Target, a glutamyl-tRNA amidotransferase from the Bacteroidota/Chlorobiota group: MLKERIAEDLKTAMRNQSEVRRRTLRSLRAALREKELDEHQEGEPEGEPSAVLTEQQERTVLQKQAKQRRESLQQYEEAGRDDLAEKERAELAVIETYLPERLSDEELERELREIIERTGATSQADMGQVMGEAMERLRGRAQGRRVQQRVQEMLSG

Starting design, an 89-residue minibinder: SNLSPDEQEEERAKLREQILHGMKGQIKYMEAIIMELEAPGDNPEKLEKAKEILKEVMAAYKAFEAGLSIDDLIKKYGYPELVEKVFMV

Backbone model:
């Protein structure tokens, strides 16, 4: 399921000239192929379905790819290399769109309340500031429109 | 208002800084939404609309950063309506 989505999205990315997206999708496809080869062990009959990854196996591969980008991102940020960190963040964002949202509604509210308190936001006029910080912090853990709707509700009083 | 002329100018400069900071956040939000729309690749109309809105916000930001007045930001760029577009995508 993720394999087919990624293959189709790669075709679209090649037409739309998103180089970061193309590079990231190629690496995901390669990682999935590598995992498929590892799971196709000798000694199995020529049964077809046993070589196909389950959705959970596909997700685990993508989670590993995301973890690698998070580690690189942290290293580049610590080194003050914001140009390289931004590249890793962009690739991480692509990977995370294929993973389930990690935050429950309660966790999202807790994160947003913390951001709102830290920024001192009190009204809809502060929406841009709050959303800028929220997208930096919550990218890949919750969809942006979900975050925006929640912030809008929390700033409505 | 109980503000002196000097205090009024300070408040106006503060408001200008707040608007600039808010616009940077709007740009960051739109960039994230565009990435989220690009990944599944199944909503090209919404993606194109989001890209057009980002262009409008960036143009308004550049003009405002360069010294455009708040009145002209409202009149020439439709800033309050533009913010609504950003968050209704």
């Amino acid at each position: 399921m993720l394999k087919e989505r990624i293959a189709e999205d790669l075709k679209t990315a090649m037409r739309n000239q998103s180089e970061v997206r193309r590079r990231t999708l190629r690496s995901l496809r390669a990682a999935l192929r590598e995992k498929e080869l590892d799971e196709h062990q000798e000694g199995e009959p020529e049964g077809e379905p046993s070589a196909v990854l389950t959705e959970q196996q596909e997700r685990t591969v993508l989670q590993k790819q995301a973890k690698q980008r998070r580690e690189s991102l942290q290293q580049y940020e610590e080194a003050g290399r914001d140009d390289l960190a931004e590249k890793e963040r962009a690739e991480l964002a692509v990977i995370e769109t294929y993973l389930p949202e990690r935050l429950s509604d309660e966790e999202l509210e807790r994160e947003l309340r913390e951001i709102i308190e830290r920024t001192g936001a009190t009204s809809q006029a502060d929406m841009g500031q709050v959303m800028g910080e929220a997208m930096e912090r919550l990218r890949g853990r919750a969809q942006g429109r979900r975050v925006q709707q929640r912030v809008q509700e929390m700033l409505s009083g | 208002s109980n503000l002196s002329p000097d205090e009024q100018e300070e408040e106006r400069a503060k408001l200008r800084e707040q608007i600039l900071h808010g616009m940077k956040g709007q740009i960051k939000y739109m960039e994230a939404i565009i990435m989220e729309l690009e990944a599944p690749g199944d909503n090209p109309e919404k993606l194109e609309k989001a890209k057009e809105i980002l262009k409008e916000v960036m143009a308004a930001y550049k003009a405002f950063e360069a010294g455009l007045s708040i009145d002209d930001l409202i009149k020439k760029y439709g800033y309050p309506e533009l913010v609504e577009k950003v968050f209704m995508v």

The site is mostly helical and centres on target residues Ala125 to Gln148. There, Met127, Met131 and Met135 offer nonpolar surface, Gly128, Gly132 and Gly144 leave backbone accessible, and Asp126, Glu136, Arg139 and Arg145 supply charge. All structures and outcomes here are predicted by a model, and none comes from an experiment. Each mutant is built on and compared with the current lead, initially the starting design.

Changing tyrosine 29 to lysine and methionine 88 to tyrosine is expected to weaken binding greatly. Tyr29, on binder helix 1, rests against target Met131, Met135, Gly144 and Gln148, while Met88, on helix 4, only grazes target Arg145. The mutant cannot be placed reliably on the target. Losing the ring at 29 is the likelier cause, though the changes are not separated.

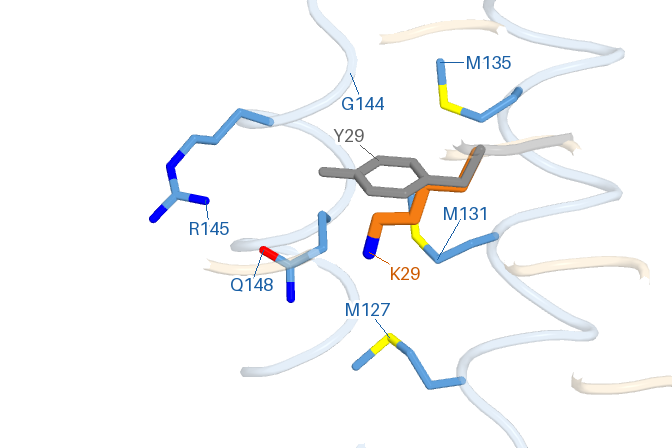
Tyrosine 29 (gray, old) to lysine (orange, new), with target residues in blue, including Met131, Met135 and Gln148. Only one of the repeated predictions is pictured each time, with dashes for its possible hydrogen bonds; a bond that most other predictions lack is treated as absent in the text.

Under histidine 21 to arginine, predicted binding is better. His21, on helix 1, lies against target Gln129, which the arginine only brushes, so the contacts do not explain the gain. This mutant becomes the current lead.

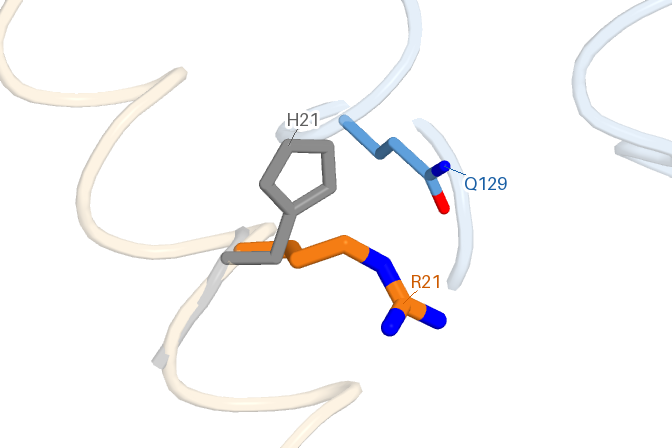
Histidine 21 to arginine, with target Gln129.

Mutant glutamate 36 to aspartate, predicted outcome: binder likely far looser than the current lead. Glu36, on helix 1, leans on target Gln143 and hydrogen-bonds to the backbone of Gly144. With aspartate, no dependable binding mode emerges. The charge is kept but the side chain is a carbon shorter, which suggests that reach matters.

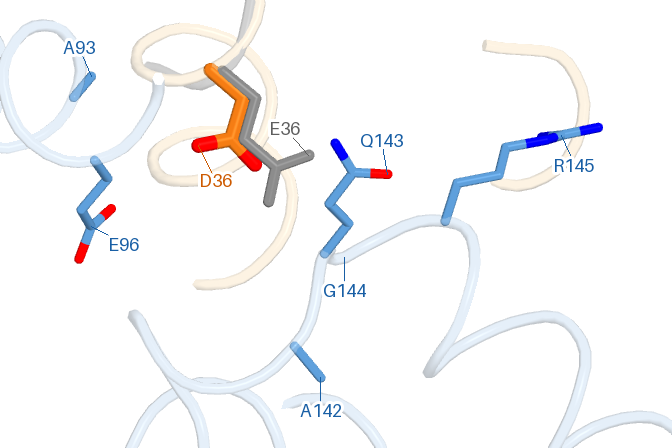
Glutamate 36 to aspartate, with target Gln143, Gly144 and Arg145.

For glutamate 36 to glutamine with methionine 88 to leucine, the computed consequence is much worse binding. The placement becomes uncertain, so neither the hold on target Gln143 and Gly144 nor the light touch on Arg145 can be traced. Glutamine has glutamate's length, but a neutral amide may accept the backbone hydrogen bond less well. The leucine could also contribute.

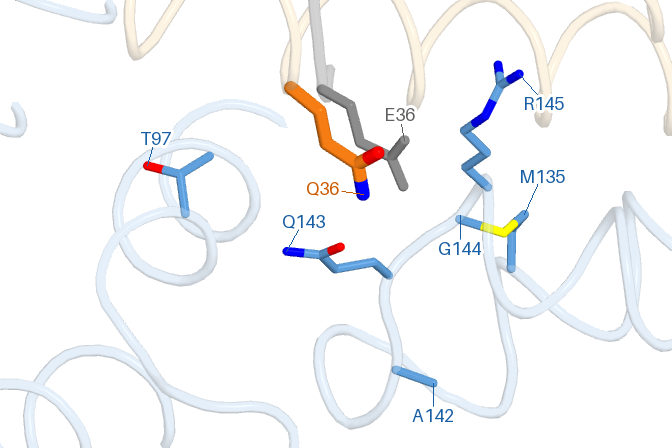
Glutamate 36 to glutamine, with target Ala142, Gln143 and Gly144.

If glycine 25 to glutamine is introduced, the predicted verdict is severe impairment. Gly25, on helix 1, just meets target Gly128, Met131 and Gly132, and the mutant finds no convincing fit. The helices probably approach too closely here to admit a long side chain.

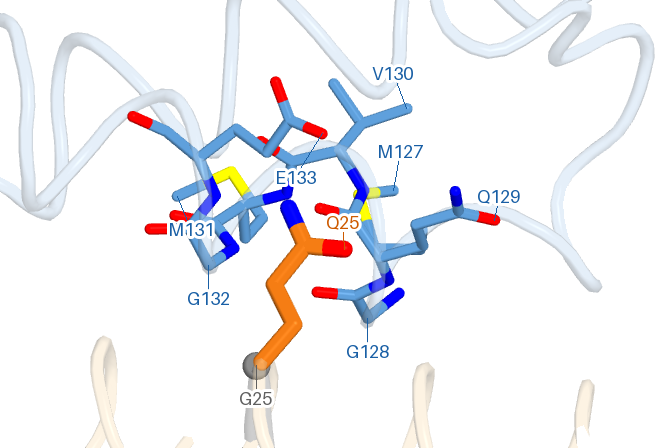
Glycine 25 to glutamine, with target Gly128, Met131 and Gly132.

Changing arginine 21 to histidine and phenylalanine 87 to valine is expected to weaken binding sharply. Binder Arg21 skims target Gln129, while Phe87, on helix 4, nestles against target Met127, Met131 and Gln148 and makes a backbone hydrogen bond to Arg145. The mutant's position is unresolved. Since the starting design forms an interface with His21, the small valine probably does most of the harm.

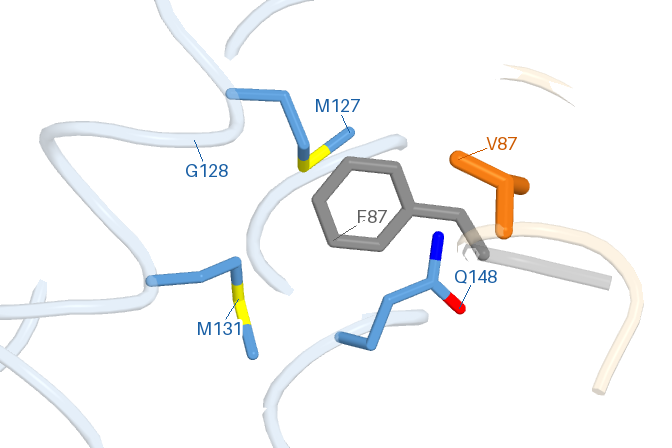
Phenylalanine 87 to valine, with target Met127, Met131 and Gln148.

Under alanine 39 to aspartate, modelled binding is worse. At the end of helix 1, Ala39 touches target Val94 and Thr97, and its backbone hydrogen-bonds to the target's own Arg21. Aspartate trades these for contact with target Thr60. A carboxylate may be poorly suited to the spot the methyl group occupies.

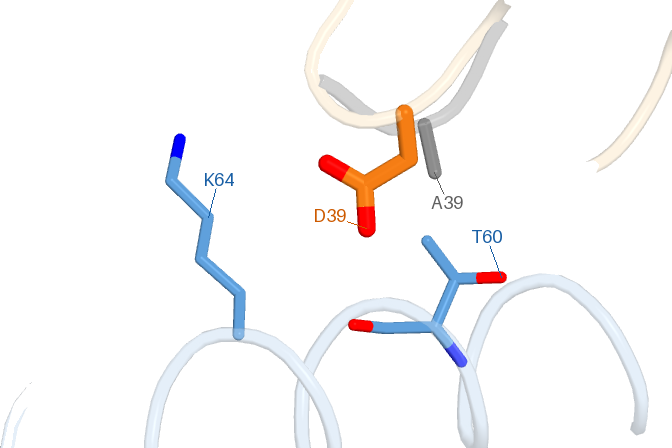
Alanine 39 to aspartate, with target Thr60 and Lys64.

Mutant phenylalanine 87 to asparagine, predicted outcome: binder likely far looser than the current lead. Asn87 makes a backbone hydrogen bond to target Gln148 in place of Arg145, and the ring's packing against Met127, Met131 and Gln148 disappears. Binder Tyr29 also loses contact with target Gly144. A small polar group apparently cannot cover this methionine patch.

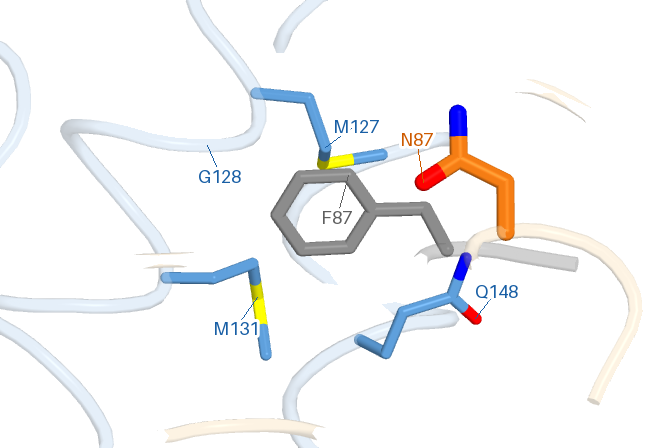
Phenylalanine 87 to asparagine, with target Met127, Met131 and Gln148.

For glutamine 18 to arginine with proline 40 to glutamate, the computed consequence is that binding roughly holds. On helix 1, the hydrogen bond from position 18 to target Asp126 becomes a salt bridge. Loop position 40 swaps faint contact with target Arg21 and Thr97 for faint contact with Gln143. These may be even trades, or they may offset each other. Neither change is kept.

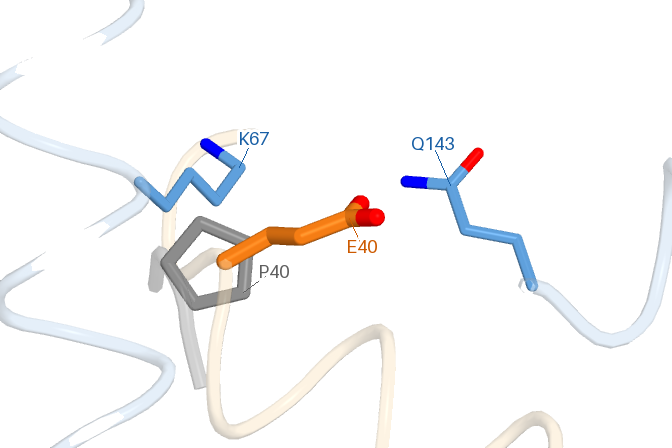
Proline 40 to glutamate, with target Lys67 and Gln143.

If alanine 39 to tyrosine is introduced, the predicted verdict is impairment. The tyrosine settles against target Lys64, giving up alanine's contacts with target Arg21, Val94 and Thr97. As both aspartate and tyrosine fall behind, size may matter more than charge here.

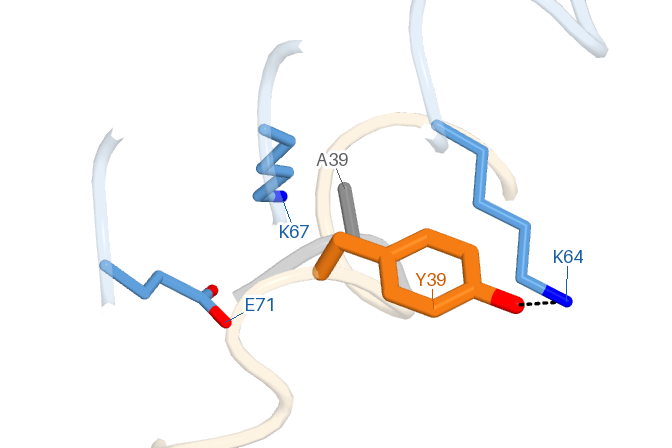
Alanine 39 to tyrosine, with target Lys64, Lys67 and Glu71.

Changing phenylalanine 87 to histidine is expected to weaken binding greatly. The packing against target Met127, Met131 and Gln148 gives way to an uncertain arrangement. A ring alone seems insufficient, as histidine is smaller and more polar than phenylalanine.

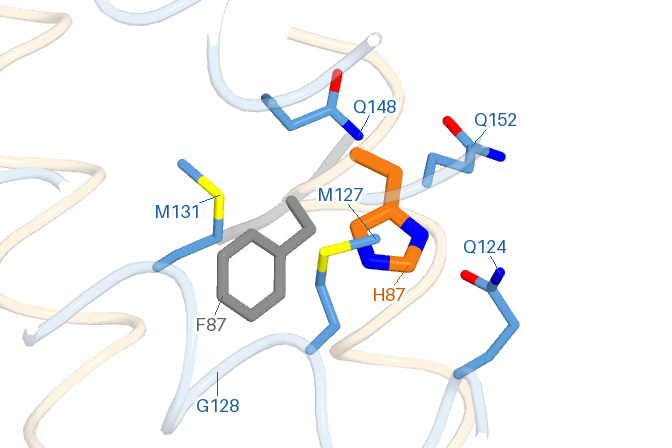
Phenylalanine 87 to histidine, with target Met127, Met131 and Gln148.

Under methionine 35 to glutamate and lysine 46 to arginine, predicted binding is better. On helix 1, Met35 lies against target Arg89, whereas Glu35 forms a salt bridge with target Arg139. On helix 2, Lys46 has no lasting target contact, and Arg46 sits near the like charge of target Arg145. Elsewhere, binder Phe87 gains packing against target Gly128, and binder Lys28 loses packing against target Glu136. The salt bridge is a plausible source of the gain, but neither change is tested alone. Both enter the current lead.

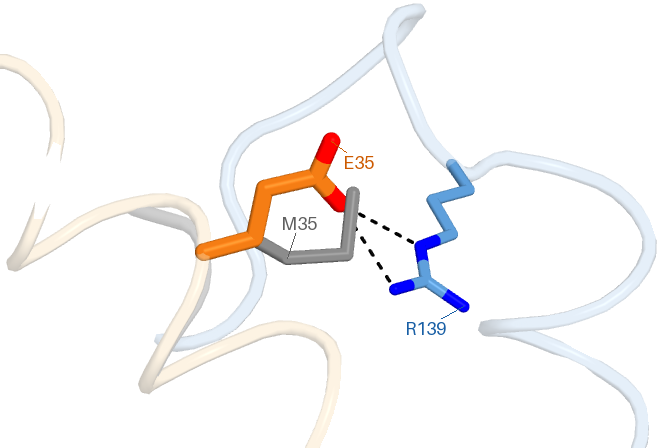
Methionine 35 to glutamate, with target Arg139.

Mutant glycine 22 to asparagine with methionine 88 to serine, predicted outcome: binder likely tighter than the current lead. Gly22, on helix 1, hardly reaches target Gly128 and Gln129. Asn22 hydrogen-bonds to the backbone of target Ala125, Gly128 and Gln129 and fits against Asp126 and Gly128. Binder Arg21 now rests on target Gln129 and hydrogen-bonds to it, while Ser88, like the methionine, only grazes target Arg145. An amide can both donate and accept hydrogen bonds, which may suit this exposed backbone, although a share for the serine cannot be excluded. Both changes are carried forward.

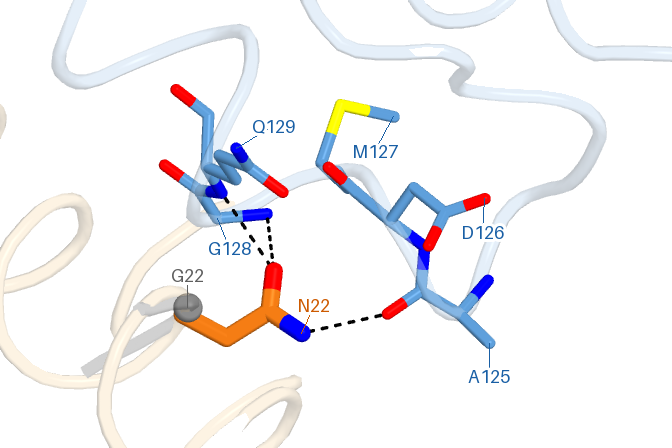
Glycine 22 to asparagine, with target Ala125, Asp126, Gly128 and Gln129.

For tyrosine 29 to arginine, the computed consequence is much worse binding. The binder sits differently, and position 29 leaves target Met131, Met135, Gly144 and Gln148. The arginine instead hydrogen-bonds to target Ser27 and Gln65, touches Ala30 and Ala31, and lies near the like-charged Arg69. Together with the earlier lysine mutant, this suggests that a flexible cation cannot replace the ring on the methionine surface.

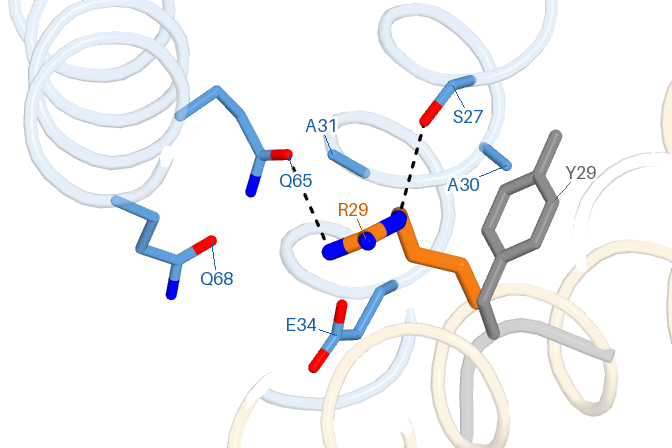
Tyrosine 29 to arginine, with target Ser27, Ala30, Ala31 and Gln65.

If glutamate 36 to serine is introduced, the predicted verdict is severe impairment. Serine keeps no stable contact, losing both target Gln143 and the hydrogen bond to Gly144. Alongside aspartate and glutamine, it points to a need for both length and negative charge.

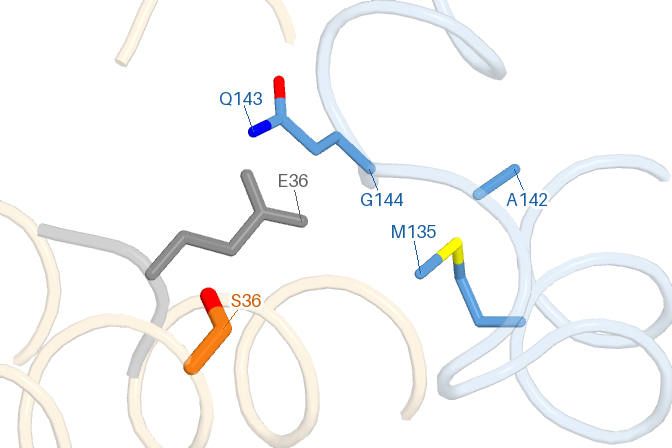
Glutamate 36 to serine, with target Gln143 and Gly144.

The best design overall carries histidine 21 to arginine, glycine 22 to asparagine, methionine 35 to glutamate, lysine 46 to arginine and methionine 88 to serine. It is predicted to bind far better than the start, with a confidently modelled interface.

Its sequence: SNLSPDEQEEERAKLREQILRNMKGQIKYMEAIIEELEAPGDNPERLEKAKEILKEVMAAYKAFEAGLSIDDLIKKYGYPELVEKVFSV

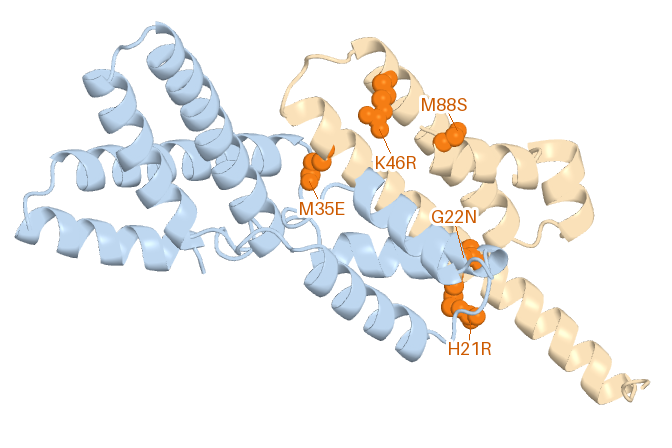
The final complex, with the target pale blue, the binder pale orange and side chains that differ from the start as orange spheres.

Against this target, the predictions favor large aromatic side chains over the methionines, supplied by binder Tyr29 and Phe87, and a glutamate at 36 that reaches the backbone of target Gly144. Around that core they favor arginine at 21 and, each as part of a paired change, asparagine at 22 against the target backbone and glutamate at 35 opposite target Arg139. Binder positions 25 and 39 do best left small. The predictions disfavor a cation at 29, a smaller or more polar residue at 87, a shorter or neutral one at 36, and added bulk at 25 or 39.